# Designing a minibinder against endoribonuclease YbeY

The target is the endoribonuclease YbeY from Tissierellia: MNLLLANDTKNDLDLDLIRERAEKTIEEVLRVENFTENAEVSLSIVDMETIHRLNKEYREVDRPTDVLSFPMDEEGYDNEGNSIFLLGDIVICLDVAENQAKDFGHSLEREMMYLICHSTLHLLGYDHIEEDDKLEMRSREKEVMKNLGVFK

The starting design is a 63-residue minibinder: LKELLLRARSQMLVALSKVREKLKENPDPGKLDFSPREEVAYEVLKQMSDEEIKKAFGNVKSS

Backbone model:
Amino acid sequence: MNLLLANDTKNDLDLDLIRERAEKTIEEVLRVENFTENAEVSLSIVDMETIHRLNKEYREVDRPTDVLSFPMDEEGYDNEGNSIFLLGDIVICLDVAENQAKDFGHSLEREMMYLICHSTLHLLGYDHIEEDDKLEMRSREKEVMKNLGVFK
Amino acid sequence: LKELLLRARSQMLVALSKVREKLKENPDPGKLDFSPREEVAYEVLKQMSDEEIKKAFGNVKSS
Repeated sequence: MNLLLANDTKNDLDLDLIRERAEKTIEEVLRVENFTENAEVSLSIVDMETIHRLNKEYREVDRPTDVLSFPMDEEGYDNEGNSIFLLGDIVICLDVAENQAKDFGHSLEREMMYLICHSTLHLLGYDHIEEDDKLEMRSREKEVMKNLGVFK
Repeated sequence: LKELLLRARSQMLVALSKVREKLKENPDPGKLDFSPREEVAYEVLKQMSDEEIKKAFGNVKSS
């Protein structure tokens, strides 16, 4: 898979580590779901103000959130002009992820990997509006996180 | 134009949001400092409606 990664926060982030963890997580989701095409995902890490505006603009929900997923699911081209499957876009709020990691007693790394796993399942067409959909999605999340060796 | 919108998509989503906010604070684009990506986003906003932009990004989901 190909990952487009950007830090749009004022914080210094270890983008090499974030890339490694994000790619590993996305690749595991794709493998569990038997997705065989070479995929591109874009990931931006943003502040509270930015995700609040995006949530209002695209979901009409006037509050922050932890993550937004924008499914695309189309054939396209990478930056070199090669054919690739454009899976979609992930936007994660650093501040909310940090607060959730603290509240759950997890590392930020674990929380970020969970949010990326969750978002990648959305990009593949999973949903959690109905109760049956919630259970199926949670089952896949558990499998992926277990296989990555990230407990709890 | 649509091709420009779809390049580096999450970064374009952020740039569009930043340009919209900057234009609310000062509607004179000649007085605004745009990054190269924000300049592309500004061109998109001049030529595409909010509805057209939303369609290009599909059905957004949250946690």

The site on the target spans strands carrying E40, S42, S69, F70 and D89, a helical stretch carrying R53, E57, Y58 and R59, and the helical residues H118 and H122. The binder meets it with helix 1, helix 3 and a loop at each end of its chain.

Every structure and outcome here is computed by prediction, and none has been measured. Each mutant is made from the running best, initially the starting design, and compared with it. Residues belong to the binder unless marked as the target's.

## Helix 1 and the terminal loops

Problem: S17 in helix 1 hydrogen-bonds to target R53 and touches target L54. K61, in the C-terminal loop, pairs its backbone with target S69, lies against target H122 and forms a salt bridge with target D127. What does S17N+K61F do?

Solution: Predicted binding is weaker. The mutant cannot be placed reliably on the target, so there are no new contacts to explain why.

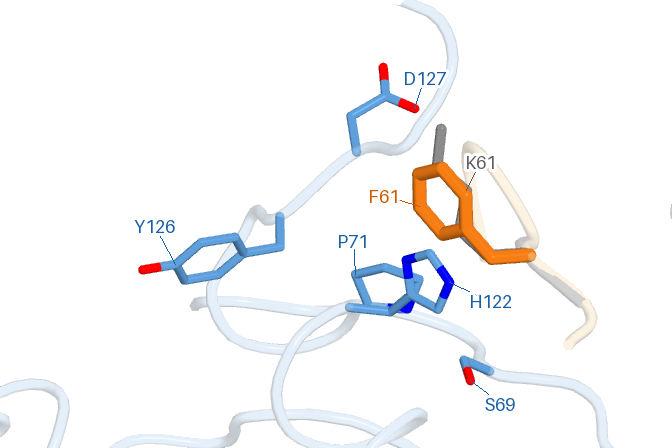
K61F near target S69, H122 and D127, with the old side chain gray, the new one orange and target residues blue. These views use one predicted model apiece and draw its polar contacts as dashes; the text counts only contacts that most of the models share.

Problem: L6, in the N-terminal loop, rests on target M72, and K61 still pairs with target D127. How does L6D+K61Y fare?

Solution: It is predicted to bind far better and becomes the running best. D6 has no lasting contact. Y61 gives up the salt bridge, keeps the backbone bond to target S69 and lies against target P71 and H122. Elsewhere, R7 gains a hydrogen bond to target N79, S10 bonds to the backbone of target S44, and F57 reaches target F70. The ring plausibly suits the proline and histidine surfaces, but neither mutation is isolated, and the phenylalanine mutant shows that a ring here is no guarantee.

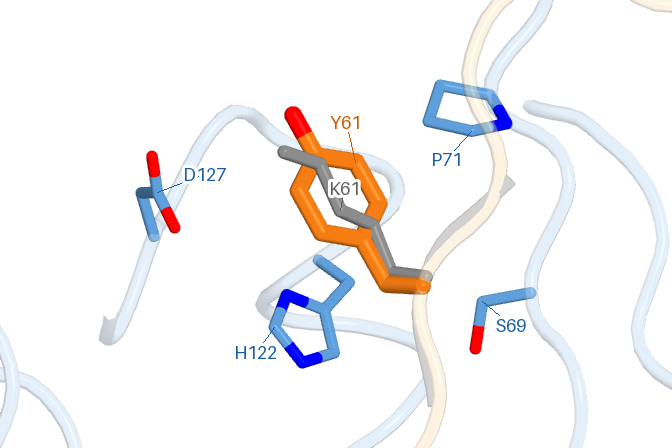
K61Y beside target S69, P71, H122 and D127.

Problem: In helix 1, M12 has no regular partner, while E21 leans on target R53. What follows from M12R+E21Q?

Solution: Computed binding goes down sharply. R12 forms a salt bridge with target D89, but Q21 only grazes target R53, and hydrogen bonds from R7 to target N79 and from S10 to target S42 disappear. The new charge pair may come at the cost of how helix 1 sits.

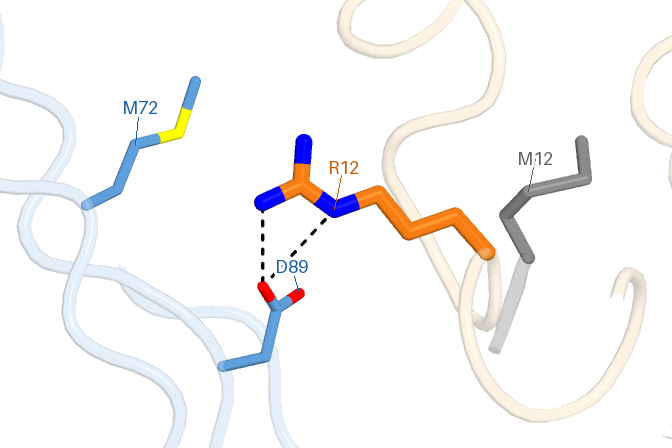
M12R with target M72 and D89.

## The C-terminal loop and its neighbours

Problem: V60 nestles among target Y58, R59, L68 and F70. S62 hydrogen-bonds to target R59 and, through its backbone, to target H118 and H122. What is expected of V60S+S62A?

Solution: The pair is expected to hurt. S60 loses target Y58 and L68, A62 loses the hydrogen bonds to target R59 and H118, and F57 leaves target F70. Serine is probably a poor match for a largely hydrophobic niche, and alanine has no hydroxyl to offer the arginine.

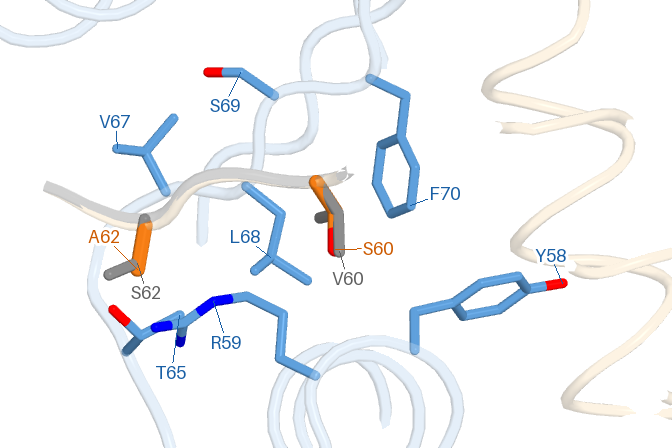
V60S+S62A among target Y58, R59, L68 and F70.

Problem: N59 only brushes target S69, F70 and P71, next to V60 in its niche. How does N59T+V60L compare?

Solution: It is predicted to bind far worse, and no dependable complex emerges. Leucine may be too long for the niche, though N59T could also be responsible.

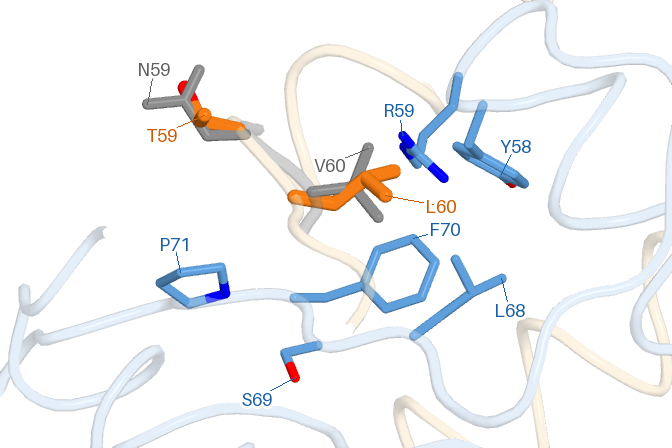
N59T+V60L near target Y58, L68, F70 and P71.

Problem: V60 contacts target Y58, R59, L68 and F70, and Y61 covers target P71 and H122. What happens with V60S+Y61K?

Solution: The modelled interface deteriorates greatly. K61 recovers the salt bridge to target D127 but loses target P71, and S60 again keeps only target R59 and F70. The drop is larger than with V60S+S62A, which suggests that tyrosine's packing is worth more than lysine's charge.

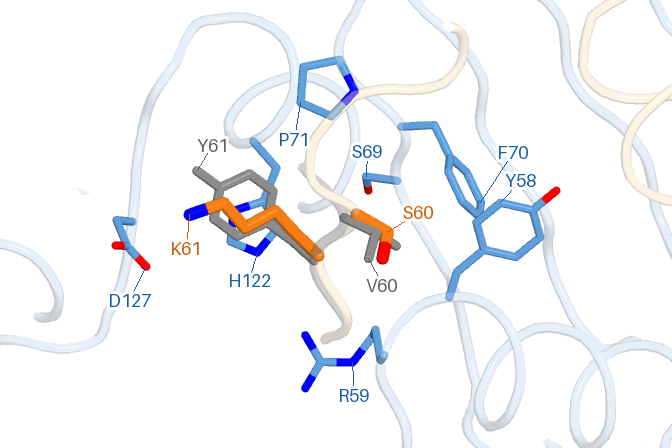
V60S+Y61K with target R59, F70, P71, H122 and D127.

Problem: R20 in helix 1 forms a salt bridge with target E57, and V60 sits by target Y58 and L68. What does R20I+V60I do?

Solution: Predicted binding is much weaker, and the binder's position is uncertain. Isoleucine removes a charge at one position and adds bulk at the other, and either could matter.

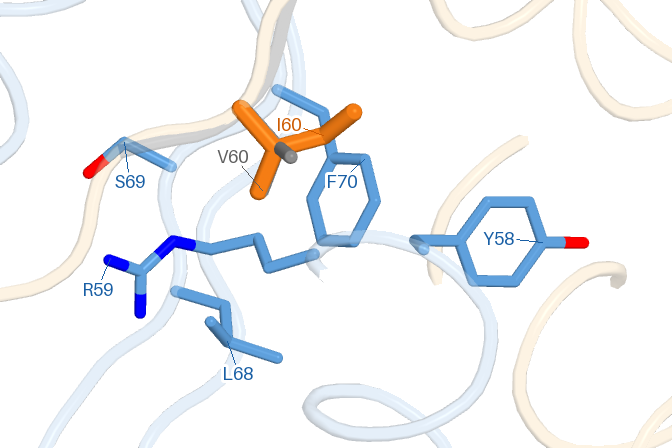
V60I among target Y58, R59, L68 and F70.

Problem: K54 in helix 3 lies along target Y58 and pairs with target E60, while V60 fills its niche. How does K54R+V60I fare?

Solution: Computed binding falls steeply. R54 keeps target Y58 but not the salt bridge, I60 loses target L68, and S62 loses its backbone bond to target H118. Even one extra carbon at position 60 may displace the loop, although V60I is never tested alone.

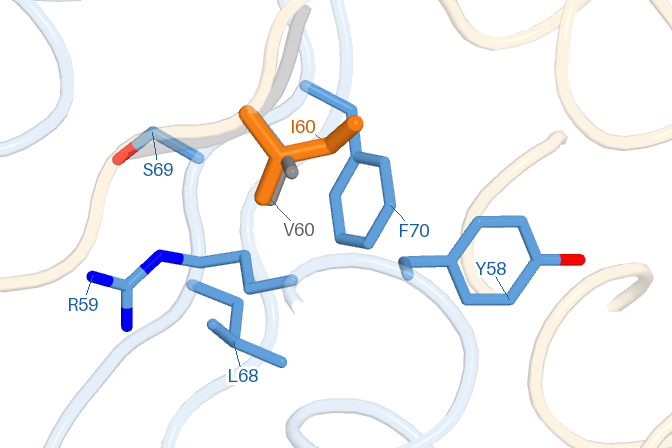
V60I beside target Y58, R59, L68, S69 and F70.

## Helices 1 and 3 at the target surface

Problem: L13 in helix 1 and F57 in helix 3 both press against target Y58 and F70. What follows from L13Y+F57R?

Solution: The pair is expected to hurt badly, and no trustworthy arrangement is found. A larger ring and a new charge probably disrupt the hydrophobic cluster around these aromatic target residues.

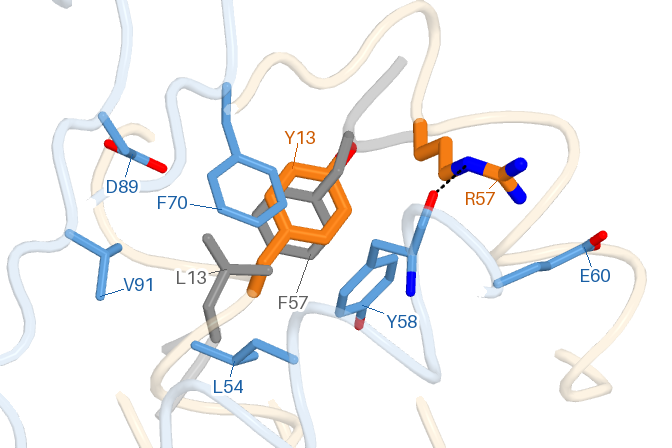
L13Y+F57R near target L54, Y58, F70 and V91.

Problem: S17 hydrogen-bonds to target R53, and L45 in helix 2 has no persistent target contact. What is expected of S17D+L45I?

Solution: The modelled interface improves, and both mutations join the running best. D17 forms a salt bridge with target R53, as E21 now does too, while I45 still has no partner. Placing carboxylates around the arginine is the likely benefit. It seems to outweigh R20 losing its bridge to target E57, V14 leaving target T50, and D50 lying near the like-charged target E57.

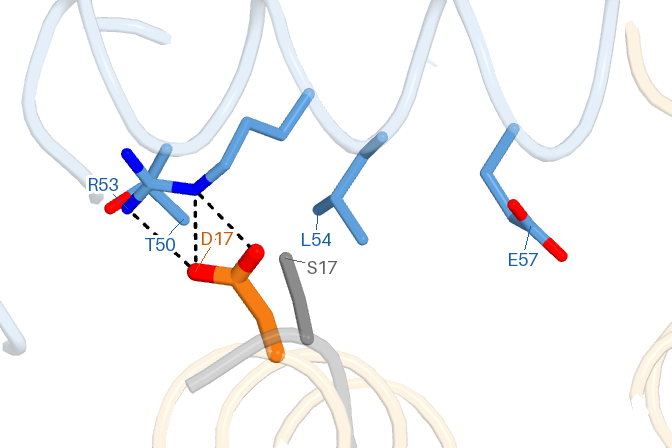
S17D with target T50, R53, L54 and E57.

Problem: M12 lacks a stable contact, while S62 bonds to target R59, H118 and H122. What happens with M12R+S62A?

Solution: It is predicted to bind much worse. R12 pairs with target D89, but A62 retains a hydrogen bond only to target H122. R7 also loses target E40, D78 and N79, so the cost may be spread over both ends of the binder.

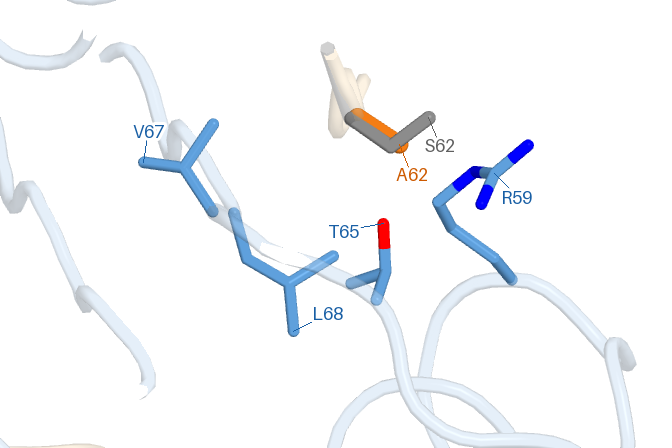
S62A near target R59, T65, V67 and L68.

Problem: Q11 in helix 1 touches target A6, and its neighbour M12 is unengaged. How does Q11A+M12R compare?

Solution: Predicted binding is far weaker. A11 has no lasting contact, and R12 forms salt bridges with target E40 and D89 while R7 loses target E40, D78 and N79. R7 is disturbed in every M12R mutant, suggesting that the added arginine competes for an acidic patch already served by R7 and R9.

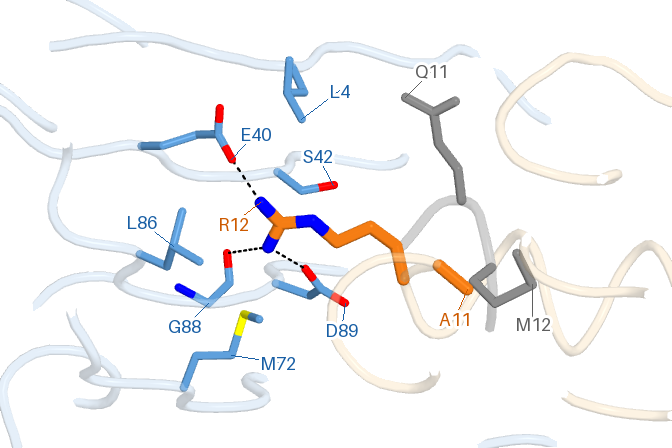
Q11A+M12R with target E40, S42, M72 and D89.

## The two loops and the flanking helices

Problem: In the running best that carries D17 and I45, V60 still occupies its niche and S62 still bonds to target R59, H118 and H122. What does V60S+S62A do here?

Solution: Computed binding goes down a long way. As before, S60 loses target Y58 and L68, and A62 loses the bonds to target R59 and H118. This time R7 also lets go of target E40, D78 and N79, which may explain the larger penalty.

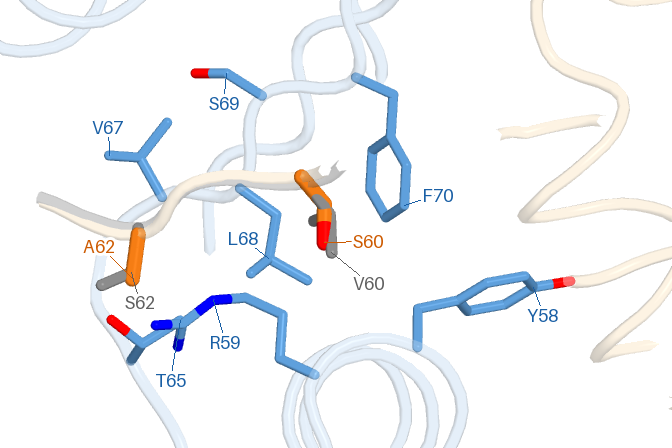
V60S+S62A beside target Y58, R59, T65, L68 and F70.

Problem: R7, in the N-terminal loop, forms a salt bridge with target E40, hydrogen-bonds to target N79 and touches target D78 and L86. S62 bonds to target R59. How does R7P+S62T fare?

Solution: The modelled interface deteriorates. P7 makes only glancing contact. T62 keeps the backbone bonds to the target histidines but trades its hydrogen bond to target R59 for bonds to target T65 and the backbone of target V67. Since threonine stays well connected, losing the arginine seems the likelier cause.

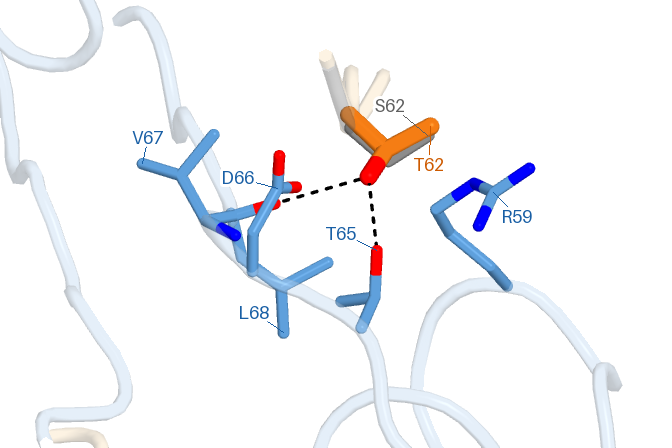
S62T with target R59, T65, D66 and V67.

Problem: Y61 lies against target P71 and H122, and S62 bonds to target R59 and both target histidines. What follows from Y61M+S62Q?

Solution: The mutations are expected to hurt greatly. M61 keeps the backbone pairing and touches target H122 and D127, but misses target P71. Q62 holds only a backbone bond to target H122, and R7 loses contacts too. Long, flexible side chains appear to be poor substitutes for the ring and the small hydroxyl.

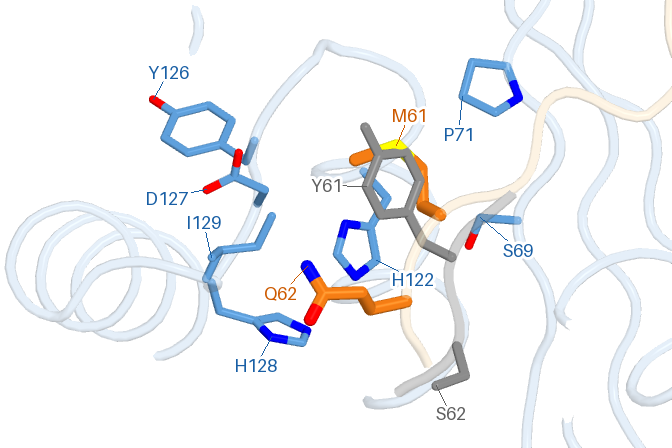
Y61M+S62Q near target S69, P71, H122 and D127.

Problem: R7 forms a salt bridge with target E40, and K54 forms one with target E60 while resting on target Y58. What is expected of R7Q+K54F?

Solution: It is predicted to bind far worse. Q7 finds no regular partner, F54 keeps only target Y58, and S10 loses its hydrogen bonding to target S42. Neutral side chains cannot replace either salt bridge, which probably loosens the binder in both places.

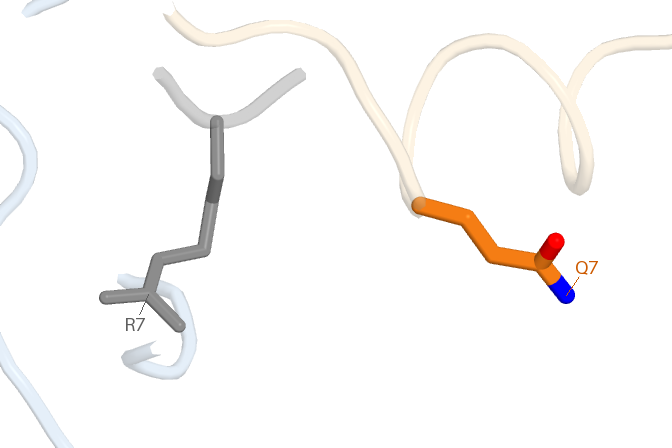
R7Q, with the old binder laid onto the new pose and no target residues drawn.

Problem: In the terminal loops, A8 skims target L4, S42 and D89, and N59 skims target S69, F70 and P71. What happens with A8L+N59D?

Solution: Predicted binding is much weaker, with no reliable placement of the binder. The light original contacts do not explain this, though crowding by leucine or the added negative charge might.

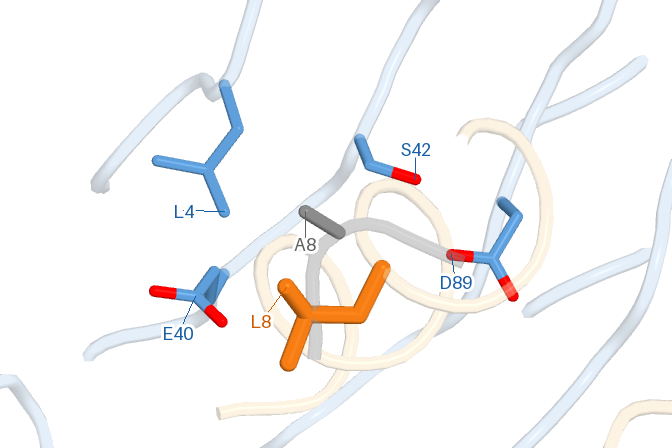
A8L, overlaid on the running best's pose, near target L4, E40, S42 and D89.

Problem: D17 forms a salt bridge with target R53, and I53 in helix 3 just reaches target Y58. How does D17T+I53V compare?

Solution: Computed binding goes down. T17 hydrogen-bonds to target R53 and E57 and touches target L54, while V53 stays marginal. V14 regains target T50 and R20 its bridge to target E57, yet these apparently do not make up for the lost charge pair at position 17.

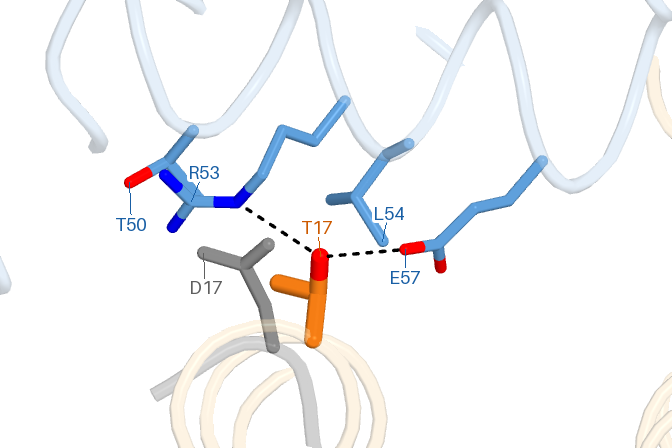
D17T beside target T50, R53, L54 and E57.

## The whole interface

The best design overall carries L6D+S17D+L45I+K61Y and is predicted to bind far better than the start: LKELLDRARSQMLVALDKVREKLKENPDPGKLDFSPREEVAYEVIKQMSDEEIKKAFGNVYSS

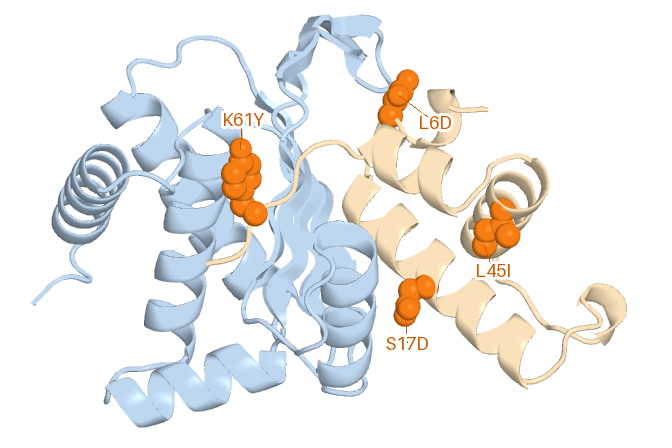
The final complex, with the target pale blue, the binder pale orange and side chains that differ from the start as orange spheres.

Because the mutations come in pairs, the preferences at single positions are inferences. The predictions favor a hydrophobic centre, with L13, F57 and a valine-sized residue at 60 against target Y58 and F70. In the C-terminal loop, they favor tyrosine at 61, lying on target P71 and H122 with its backbone paired to target S69, followed by a small hydroxyl at 62 for target R59.

Around that centre, they favor complementary charges: R7 with target E40, R9 with target D89, K54 with target E60, and acidic residues at 17 and 21 with target R53. S10 adds hydrogen bonds to target S42 and S44, whereas D6 and I45 have no evident role at the interface.

The predictions argue against resizing V60, bringing polar or charged groups into the hydrophobic centre, replacing R7 or S62, and placing arginine at 12, where a new salt bridge comes with the loss of established contacts.